# Editing a minibinder against a Lotus japonicus B3 domain protein

The surface covered by the binder combined an arginine-rich loop, a patch of hydrophobic strand residues and a polar rim with a protruding lysine. It belonged to the B3 domain-containing protein At2g24670-like from Lotus japonicus. The binder, 74 residues long, met it with two helices. All structures and effects on binding described here were computed by a model, and none was measured in a laboratory.

Target sequence: MTKNTQTQRVTRKRPRIPIQEMVLDDEEDEAVLTKPAKKKSRKKIASENVQDLPVEIRNRIAELNGTNTQFLMSKKLYNTDVNANNNRLSLPENSIKYEFLNEAEKECTREGVGLDVTVLDPCLREHPLVLKKWKMKSVFVYNLIKNWNKVASENKFKKDHELQIWSFKVNTKLYFVLNKV

Starting binder: SKEELRRMIAALDAEIGELDRQQSVLAEIIKNAKKNGSLTQDQIMELIHELLAKDDRQTAAEAEADALDAELAQ

In silico complex, binder last:
Amino acid sequence: MTKNTQTQRVTRKRPRIPIQEMVLDDEEDEAVLTKPAKKKSRKKIASENVQDLPVEIRNRIAELNGTNTQFLMSKKLYNTDVNANNNRLSLPENSIKYEFLNEAEKECTREGVGLDVTVLDPCLREHPLVLKKWKMKSVFVYNLIKNWNKVASENKFKKDHELQIWSFKVNTKLYFVLNKV
Amino acid sequence: SKEELRRMIAALDAEIGELDRQQSVLAEIIKNAKKNGSLTQDQIMELIHELLAKDDRQTAAEAEADALDAELAQ
């Protein structure tokens, strides 16, 4: 006779957000993003200068009174980024060149609620998404969640499509804009 | 049938356990490669992609198992 012991299912509800990691895993060099001490000699095709953004995107940012526009990464979409079952775009920290979050925002990305953000898709439509930092064992990856499937479907994103991802601020809110190349 | 549900749940739990083990191995490889400088940035990113894929599958498998548990409880 076995009482229903749901405790045997505890291992199935692992958090995708580091719940108790307030001491921060940063004791390892997770701050590598701020150490571009060695410039790679490889040629970079992706544009990193704001003036290289298409004029339509620059105009839209200006209309929004956006500030602090900066290039974050070029992302070649994984098949897992366009799988509707996942509903997320992964943003591995290793690919992000510049610090784009203040301390309060970092805290929000690690908490259960996540950081509310706005994403402008390639057609400059605004989408509300959530930015979360996922802990996968000892590895951390940022993800855009909650509404990514709608963005991907409306823009017909597929594996191997390449996005240039830029961030900026409107008042205190974090925005991203996706430039499909 | 309830017996069929139990078999499906057991299969999912076994898959979840194997995925968890594989993710622990991948995460350790990534951590050591970062410390040792033994892999290129591109190689590390490919390992991170594999880890993401397994994490995605484990999340889905957990949700499937939870749904089947709820079905079994009815």
């Amino acid at each position: 006779m076995t009482k229903n012991t749901q405790t045997q299912r505890v291992t199935r509800k692992r958090p995708r957000i580091p719940i108790q990691e307030m001491v921060l895993d940063d004791e390892e060099d997770e701050a590598v993003l701020t150490k571009p001490a060695k410039k790679k000699s490889r040629k970079k095709i992706a544009s990193e200068n704001v003036q290289d953004l298409p004029v339509e995107i620059r105009n839209r940012i200006a209309e929004l009174n956006g500030t602090n526009t900066q290039f974050l990464m070029s992302k070649k979409l994984y098949n897992t980024d366009v799988n509707a079952n996942n509903n997320r775009l992964s943003l591995p920290e290793n690919s992000i060149k510049y610090e784009f979050l203040n301390e309060a925002e970092k805290e929000c990305t690690r908490e259960g609620v996540g950081l509310d953000v706005t994403v402008l898709d390639p057609c400059l439509r605004e989408h509300p998404l959530v930015l979360k930092k996922w802990k996968m064992k000892s590895v951390f990856v940022y993800n855009l969640i909650k509404n990514w499937n709608k963005v991907a479907s409306e823009n017909k994103f597929k594996k191997d499509h390449e996005l240039q991802i830029w961030s900026f601020k409107v008042n205190t809110k974090l925005y991203f804009v996706l430039n499909k190349v | 049938s309830k017996e069929e549900l139990r078999r499906m749940i057991a299969a999912l739990d076994a898959e979840i356990g194997e995925l968890d083990r594989q993710q622990s191995v991948l995460a350790e490889i990534i951590k050591n490669a970062k410390k040792n400088g033994s892999l290129t940035q591109d190689q590390i990113m490919e390992l991170i992609h594999e880890l993401l894929a397994k994490d995605d599958r484990q999340t889905a498998a957990e949700a499937e198992a939870d749904a089947l548990d709820a079905e079994l409880a009815q």

Each design was made by editing the running best, initially the starting binder, and was then compared with it.

## Design 1

Two edits were made in the binder's second helix: Gln41 to Val and His49 to Ile. Gln41 had hydrogen-bonded to the backbone of target Asn94, and His49 had rested against target Tyr78. Predicted binding was far weaker, and the model could not place the binder reliably. Both new side chains lacked hydrogen-bonding groups, which may have mattered on this polar rim, but their effects could not be separated.

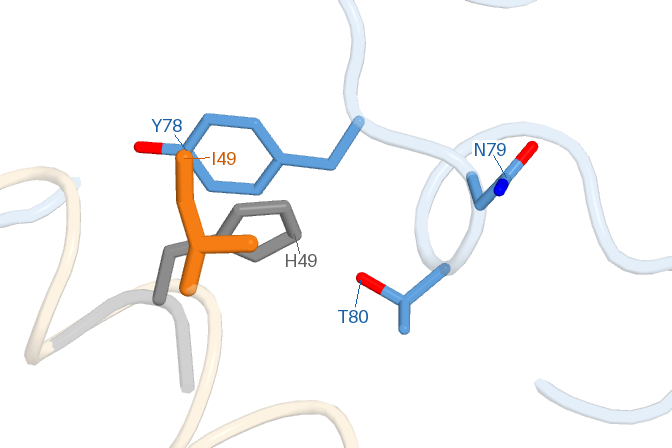
His49 to Ile near target Tyr78, Asn79 and Thr80, with the old side chain gray, the new one orange and target residues blue. Here and below, any dashes link polar atoms that lie close in one sampled model; the text counts only contacts that most of the models share.

## Design 2

The edit Leu51 to Asp changed a second-helix residue that lay against target Met136 and Val139. The design ranked much worse and had no trustworthy bound structure. Pressing a carboxylate into a hydrophobic patch probably stripped it of water while offering no partner in return.

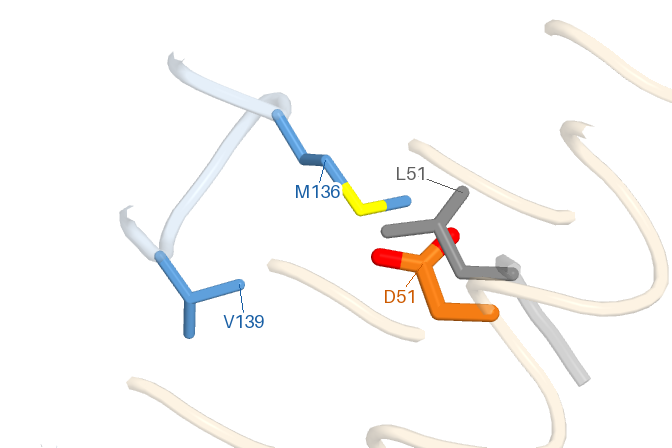
Leu51 to Asp beside target Met136 and Val139.

## Design 3

Asp42 to Ser was combined with Asp66 to Glu, both in the second helix. Asp42 had no lasting target contact, whereas Asp66 formed a salt bridge with target Arg12. The pair was predicted to be strongly deleterious, leaving the binder's placement uncertain. Glutamate preserved the charge at position 66, so the earlier contacts offered no clear explanation.

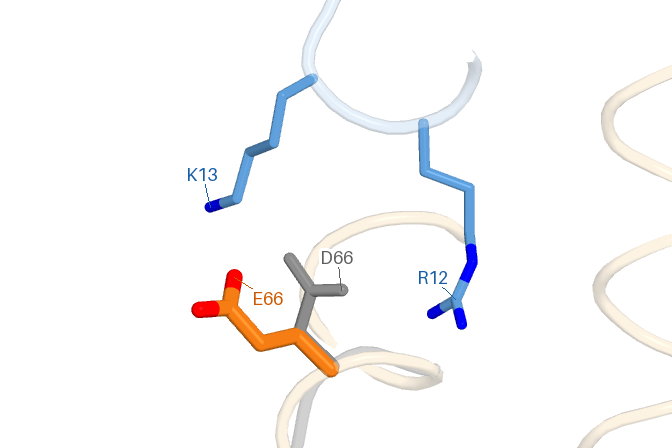
Asp66 to Glu near target Arg12 and Lys13.

## Design 4

The edit was Asp56 to Gln, midway along the second helix. The aspartate had formed salt bridges with target Arg16 and Arg88 and a hydrogen bond with target Asn86. Predicted binding became much weaker, with no dependable arrangement of the complex. Glutamine was longer and uncharged, and so probably a poor partner for two arginines.

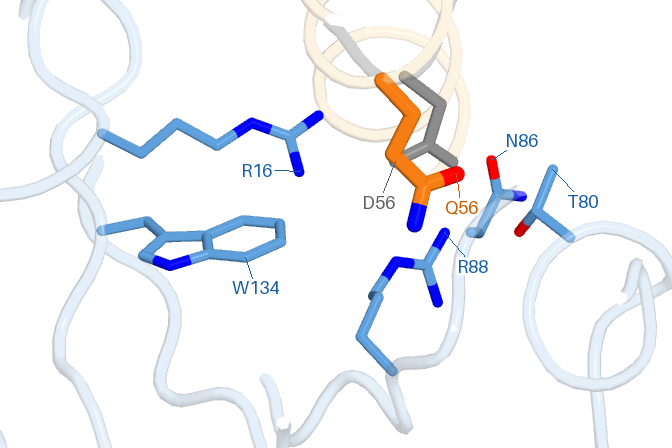
Asp56 to Gln among target Arg16, Asn86 and Arg88.

## Design 5

Ser24 to Asp, in the first helix, accompanied Thr59 to Met, in the second. Ser24 had hydrogen-bonded to target Lys137, and Thr59 to target Arg14 and Arg16. This design ranked better and became the running best, carrying both edits forward.

Asp24 lay against Lys137 and formed a salt bridge with it, while Met59 only grazed the arginines. Elsewhere, binder Lys34, Glu46 and His49 gained contacts with target Asn94, Tyr78 and Ser90, respectively, while binder Leu52 and Ala65 lost theirs with target Ser90 and Arg12. The new charge pair was a plausible source of the gain, although neither edit was tested alone.

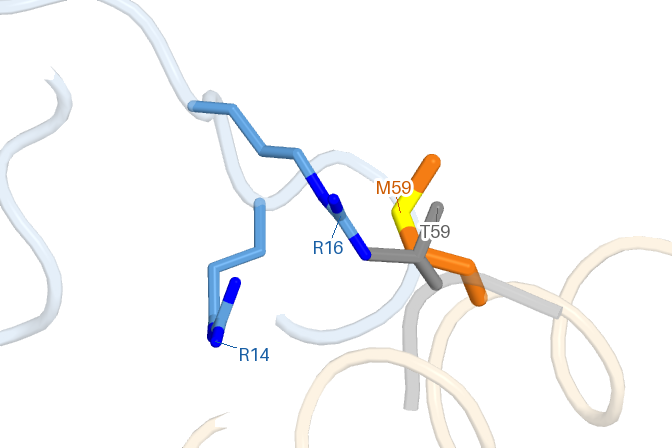
Thr59 to Met beside target Arg14 and Arg16.

## Design 6

The second helix received Leu52 to Phe and Glu62 to Val. Leu52 had nestled against target Met136, and Glu62 had brushed target Arg12, Lys13 and Arg14. Together the edits were predicted to be highly deleterious, and no reliable binding mode emerged. The ring may have crowded the hydrophobic patch, or removing an acid near the basic loop may have been costly.

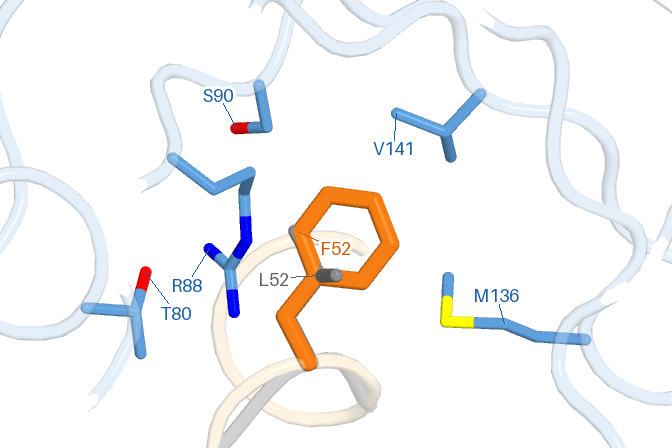
Leu52 to Phe near target Ser90, Met136 and Val141.

## Design 7

Asp13 to Glu, in the first helix, was paired with Ala65 to Gln, in the second. Neither old residue held a persistent target contact in the running best. Predicted binding was stronger, and the running best took on both edits. The new side chains made no consistent contacts either, so the interface did not explain the gain. Glutamate favors helices more than aspartate does, which may have contributed.

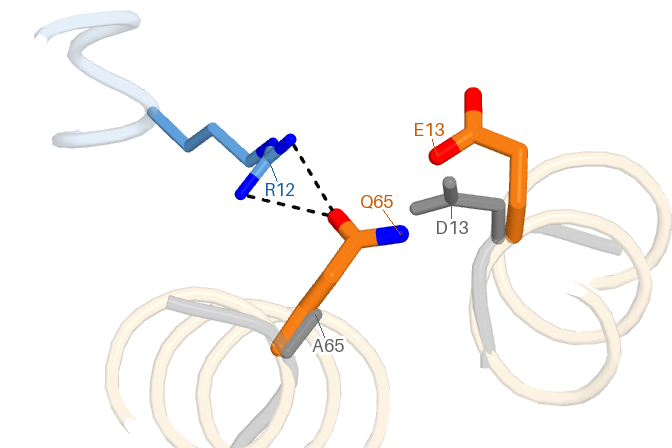
Ala65 to Gln and Asp13 to Glu, shown with target Arg12.

## Design 8

The edits were Ala27 to Ser and Asp56 to Phe. Ala27, in the first helix, had touched target Lys137, and Asp56 had a hydrogen bond to target Asn86 and a salt bridge to target Arg88. The design ranked far worse, and the model settled on no convincing complex. In light of design 4, losing the carboxylate at position 56 was the likelier cause, though Ser27 could have added to it.

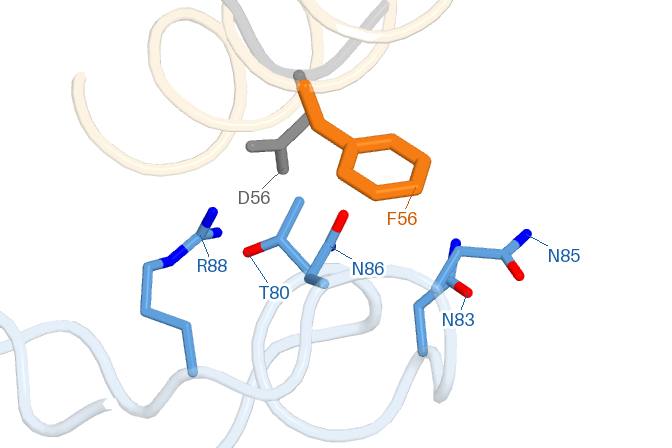
Asp56 to Phe near target Asn86 and Arg88.

## Design 9

Glu46 to Asn and Leu72 to Phe both fell in the second helix. Glu46 had leaned on target Tyr78, and Leu72 had no regular target contact. Predicted binding was much weaker. Asn46 hydrogen-bonded to Tyr78, Phe72 found no partner, and binder Asp55 gained a salt bridge with target Arg16. These contacts did not account for the decline, and they showed that new polar bonds need not improve a design.

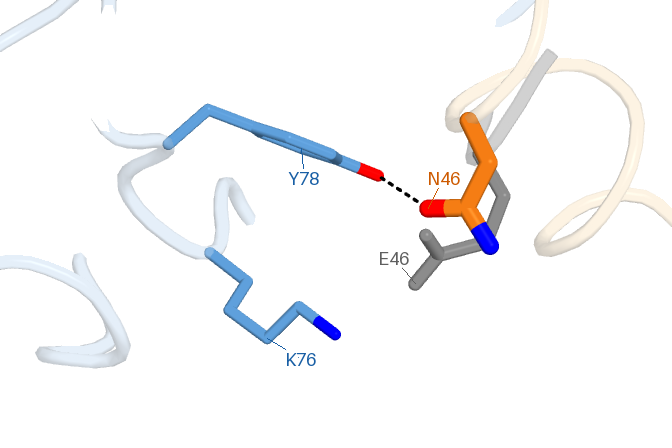
Glu46 to Asn beside target Lys76 and Tyr78.

## Design 10

Met45 to Gln came with Asp66 to Ser. Met45 had covered target Pro92, and Asp66 had a salt bridge to target Arg12. The combination was predicted to be strongly deleterious.

The binder shifted, Gln45 hydrogen-bonded to target Ser95, and Ser66 had no stable contact. Binder Met59 reached target Arg12, while binder His49 lost its bond to target Ser90. The new interactions apparently could not replace a hydrophobic contact and a charge pair.

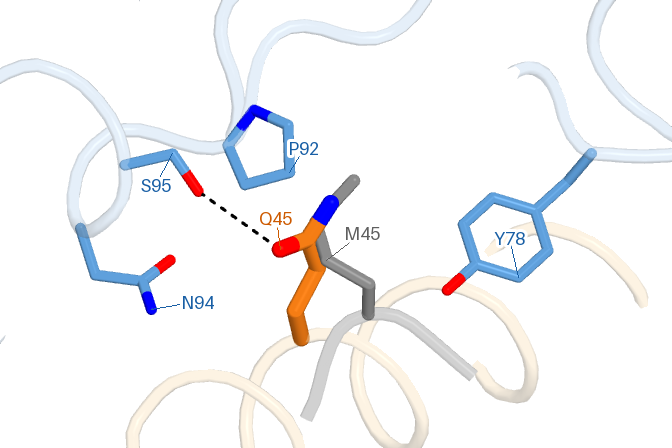
Met45 to Gln among target Tyr78, Pro92, Asn94 and Ser95.

## Design 11

Gln65 to Leu and Ala73 to Gln altered two residues late in the second helix, neither in sustained contact with the target. The edits were predicted to be about neutral and were not kept. Both replacements also lacked lasting contacts, which probably explained the tolerance.

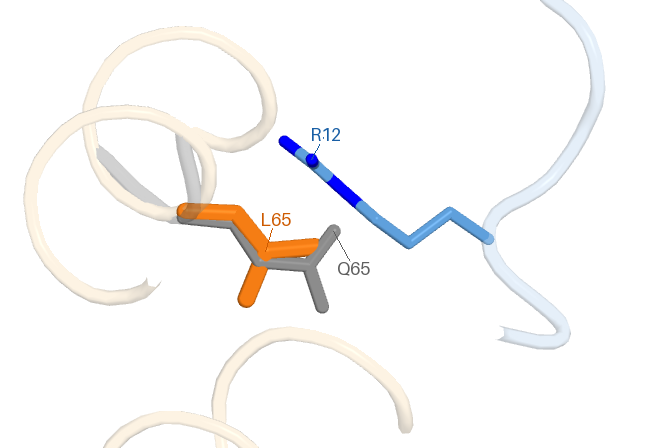
Gln65 to Leu near target Arg12.

## Design 12

Glu62 to Phe was tested with Ala73 to Tyr. Glu62 had lain against target Arg12, while Ala73 had no regular partner. The design ranked much worse. The binder moved on the target, with Phe62 still against Arg12 and Tyr73 unengaged. As in design 6, an acid had been removed near the basic loop, a possible cause that neither design isolated.

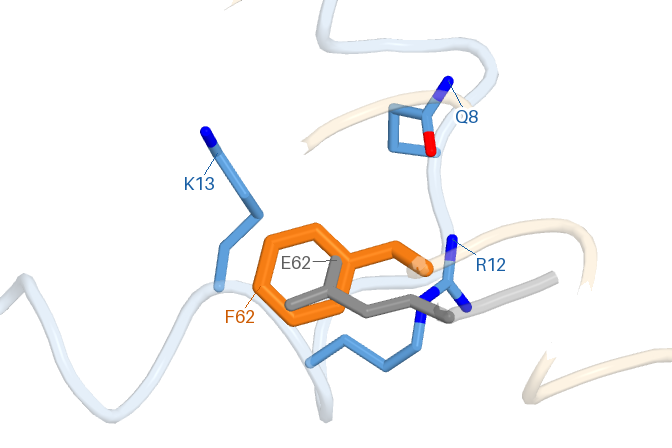
Glu62 to Phe near target Gln8, Arg12 and Lys13.

## Design 13

Gln65 to Leu returned, now with Ala70 to Glu, also in the second helix. Neither old side chain consistently touched the target. Predicted binding was essentially unchanged, and the running best stayed. Leu65 and Glu70 made no stable contacts, again suggesting that position 65 did not specifically need glutamine.

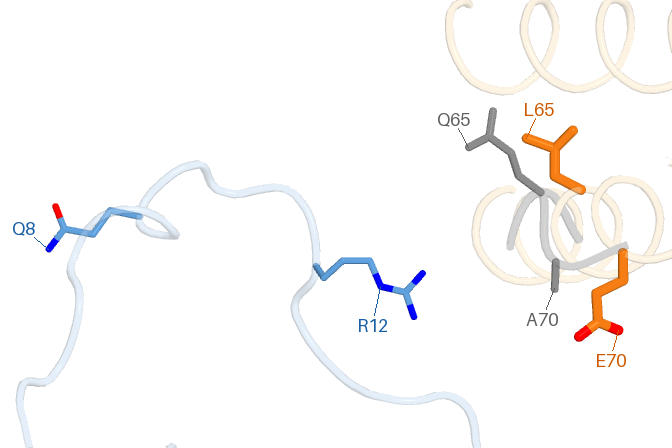
Gln65 to Leu and Ala70 to Glu, shown with target Gln8 and Arg12.

## Design 14

His49 to Gln joined Leu52 to Phe. His49 had hydrogen-bonded to target Lys75 and Ser90 while resting on target Tyr78, and Leu52 had fitted against target Trp134 and Met136. Predicted binding was far weaker, and the binder's position could not be established. Each position had now been edited in two unfavorable pairs, which suggested a close fit here without showing which edit was responsible.

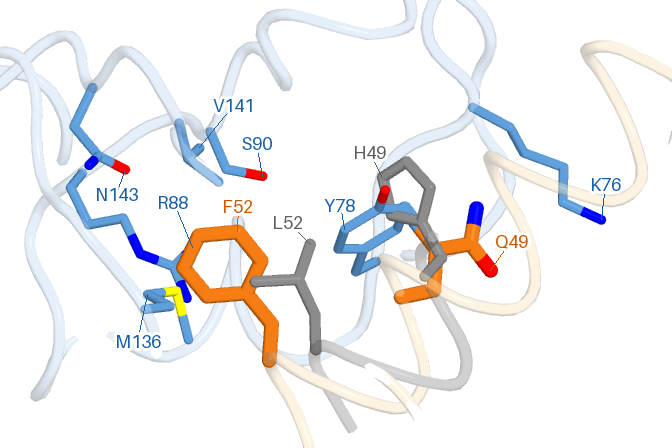
Leu52 to Phe and His49 to Gln near target Tyr78, Ser90, Met136 and Val141.

## Design 15

Gln65 to Glu and Leu72 to Phe replaced two residues without persistent target contacts. The design ranked far worse. The binder shifted, Glu65 just skimmed target Arg12, and Phe72 remained unengaged. Binder Leu52 lost target Trp134, while binder Asp55 gained a salt bridge with target Arg16. Phe72, shared with design 9, was a suspect, perhaps through disturbing the binder's own packing, but it was never tried alone.

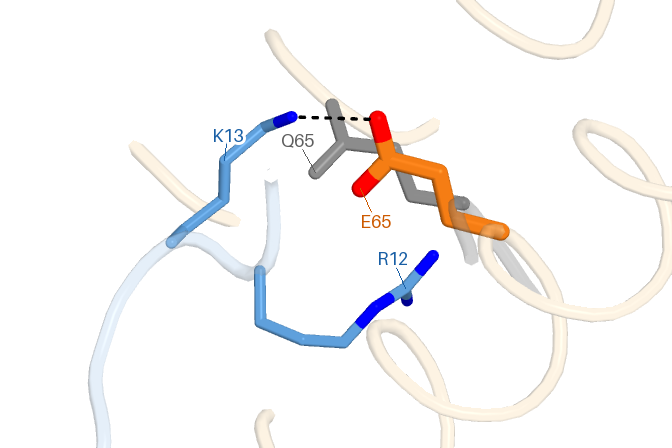
Gln65 to Glu near target Arg12 and Lys13.

## Design 16

The single edit Lys34 to Met changed a first-helix residue that made only glancing contact with target Glu28 and Asn94. It was predicted to be beneficial and entered the running best.

Met34 settled against target Asn94. Binder Met45 gained contact with target Tyr78, binder His49 exchanged its hydrogen bond to target Ser90 for one to Thr80, and binder Asp55 formed a salt bridge with target Arg16. Methionine kept a long, flexible side chain while shedding the charge, which probably let it lie closer to the rim.

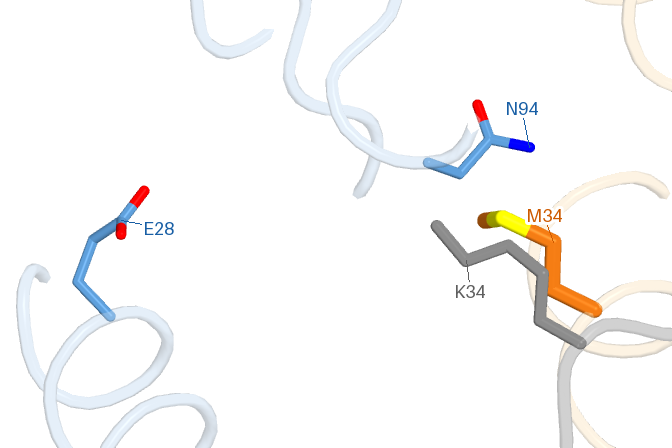
Lys34 to Met beside target Glu28 and Asn94.

## Design 17

Asp24 to Trp replaced the first-helix residue that lay against target Lys137 and formed a salt bridge with it. Predicted binding was much weaker.

Trp24 still touched the lysine, but the bridge was gone. Binder Met34 lost target Asn94, and binder Met45 lost target Tyr78. Binder Gln41 switched from target Ser95 to Asn94, and binder Asp56 gained packing against target Asn86. Bulk apparently could not substitute for charge, consistent with the reading of design 5.

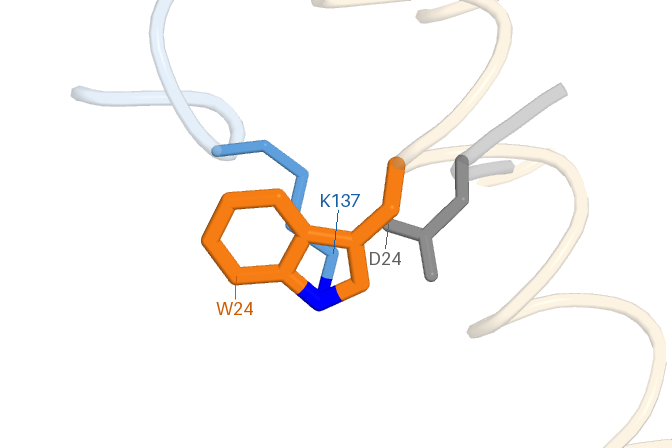
Asp24 to Trp beside target Lys137.

## Design 18

Gln41 to Arg was combined with Ala53 to Gly. Gln41 had hydrogen-bonded to target Ser95, and Ala53, in the middle of the second helix, had lightly touched target Thr80. The pair was predicted to be highly deleterious.

Arg41 only brushed target Asn94 and Ser95, and Gly53 stayed marginally in touch with Thr80. Binder Ile48 lost target Val139, binder His49 switched from Thr80 back to target Ser90, and binder Glu46 gained bonds to target Lys76 and Tyr78. The lost hydrogen bond at position 41 or glycine's tendency to loosen helices could have been responsible.

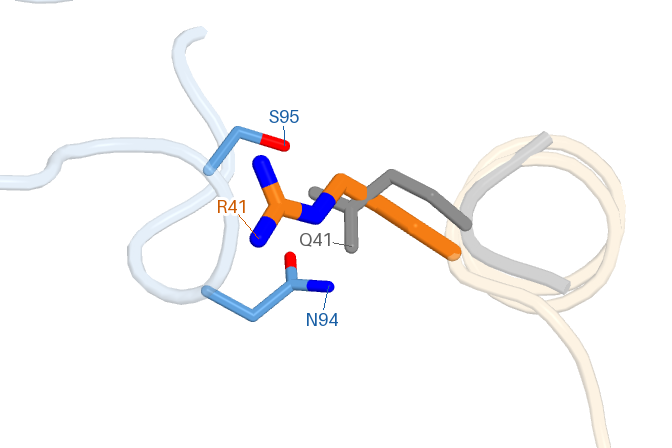
Gln41 to Arg near target Asn94 and Ser95.

## The overall best and what the predictions favored

Design 16 was the overall best and ranked far better than the start, with a confidently predicted interface. It carried Asp13 to Glu, Ser24 to Asp, Lys34 to Met, Thr59 to Met and Ala65 to Gln.

Final binder: SKEELRRMIAALEAEIGELDRQQDVLAEIIKNAMKNGSLTQDQIMELIHELLAKDDRQMAAEAEQDALDAELAQ

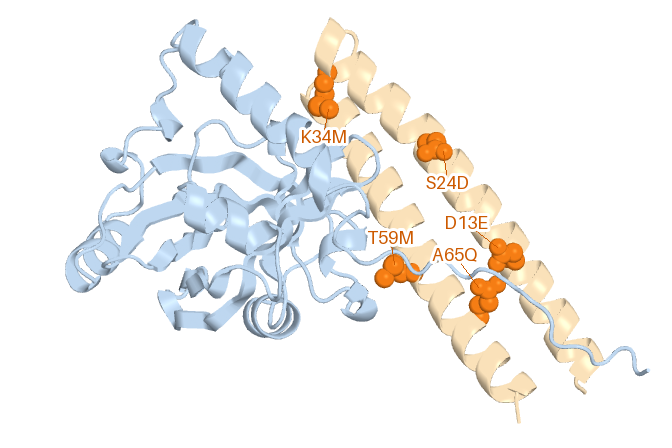
The final complex, with the target pale blue, the binder pale orange and side chains that differ from the start as orange spheres.

The predictions favored a hydrophobic center flanked by acids. Binder Ile30, Met45, Ile48, Leu51 and Leu52 covered target Pro92, Trp134, Met136 and Val139. Binder Asp20 and Asp24 paired with target Lys137, Asp55 with target Arg14 and Arg16, and Asp56 with target Arg16 and Arg88. In the final model, binder Glu13, Asp66 and Asp69 also bridged to target Arg9 or Lys13, although contacts with that loop varied between models. On the rim, the predictions favored methionine at binder position 34, with Gln41 and His49 retained as hydrogen-bonding partners.

The clearest things to avoid, each isolated by a single edit, were aspartate at binder position 51, glutamine in place of Asp56, and tryptophan in place of Asp24. Paired edits gave less certain warnings against phenylalanine at positions 52 and 72, glycine at 53, and replacing Glu62 or Asp66.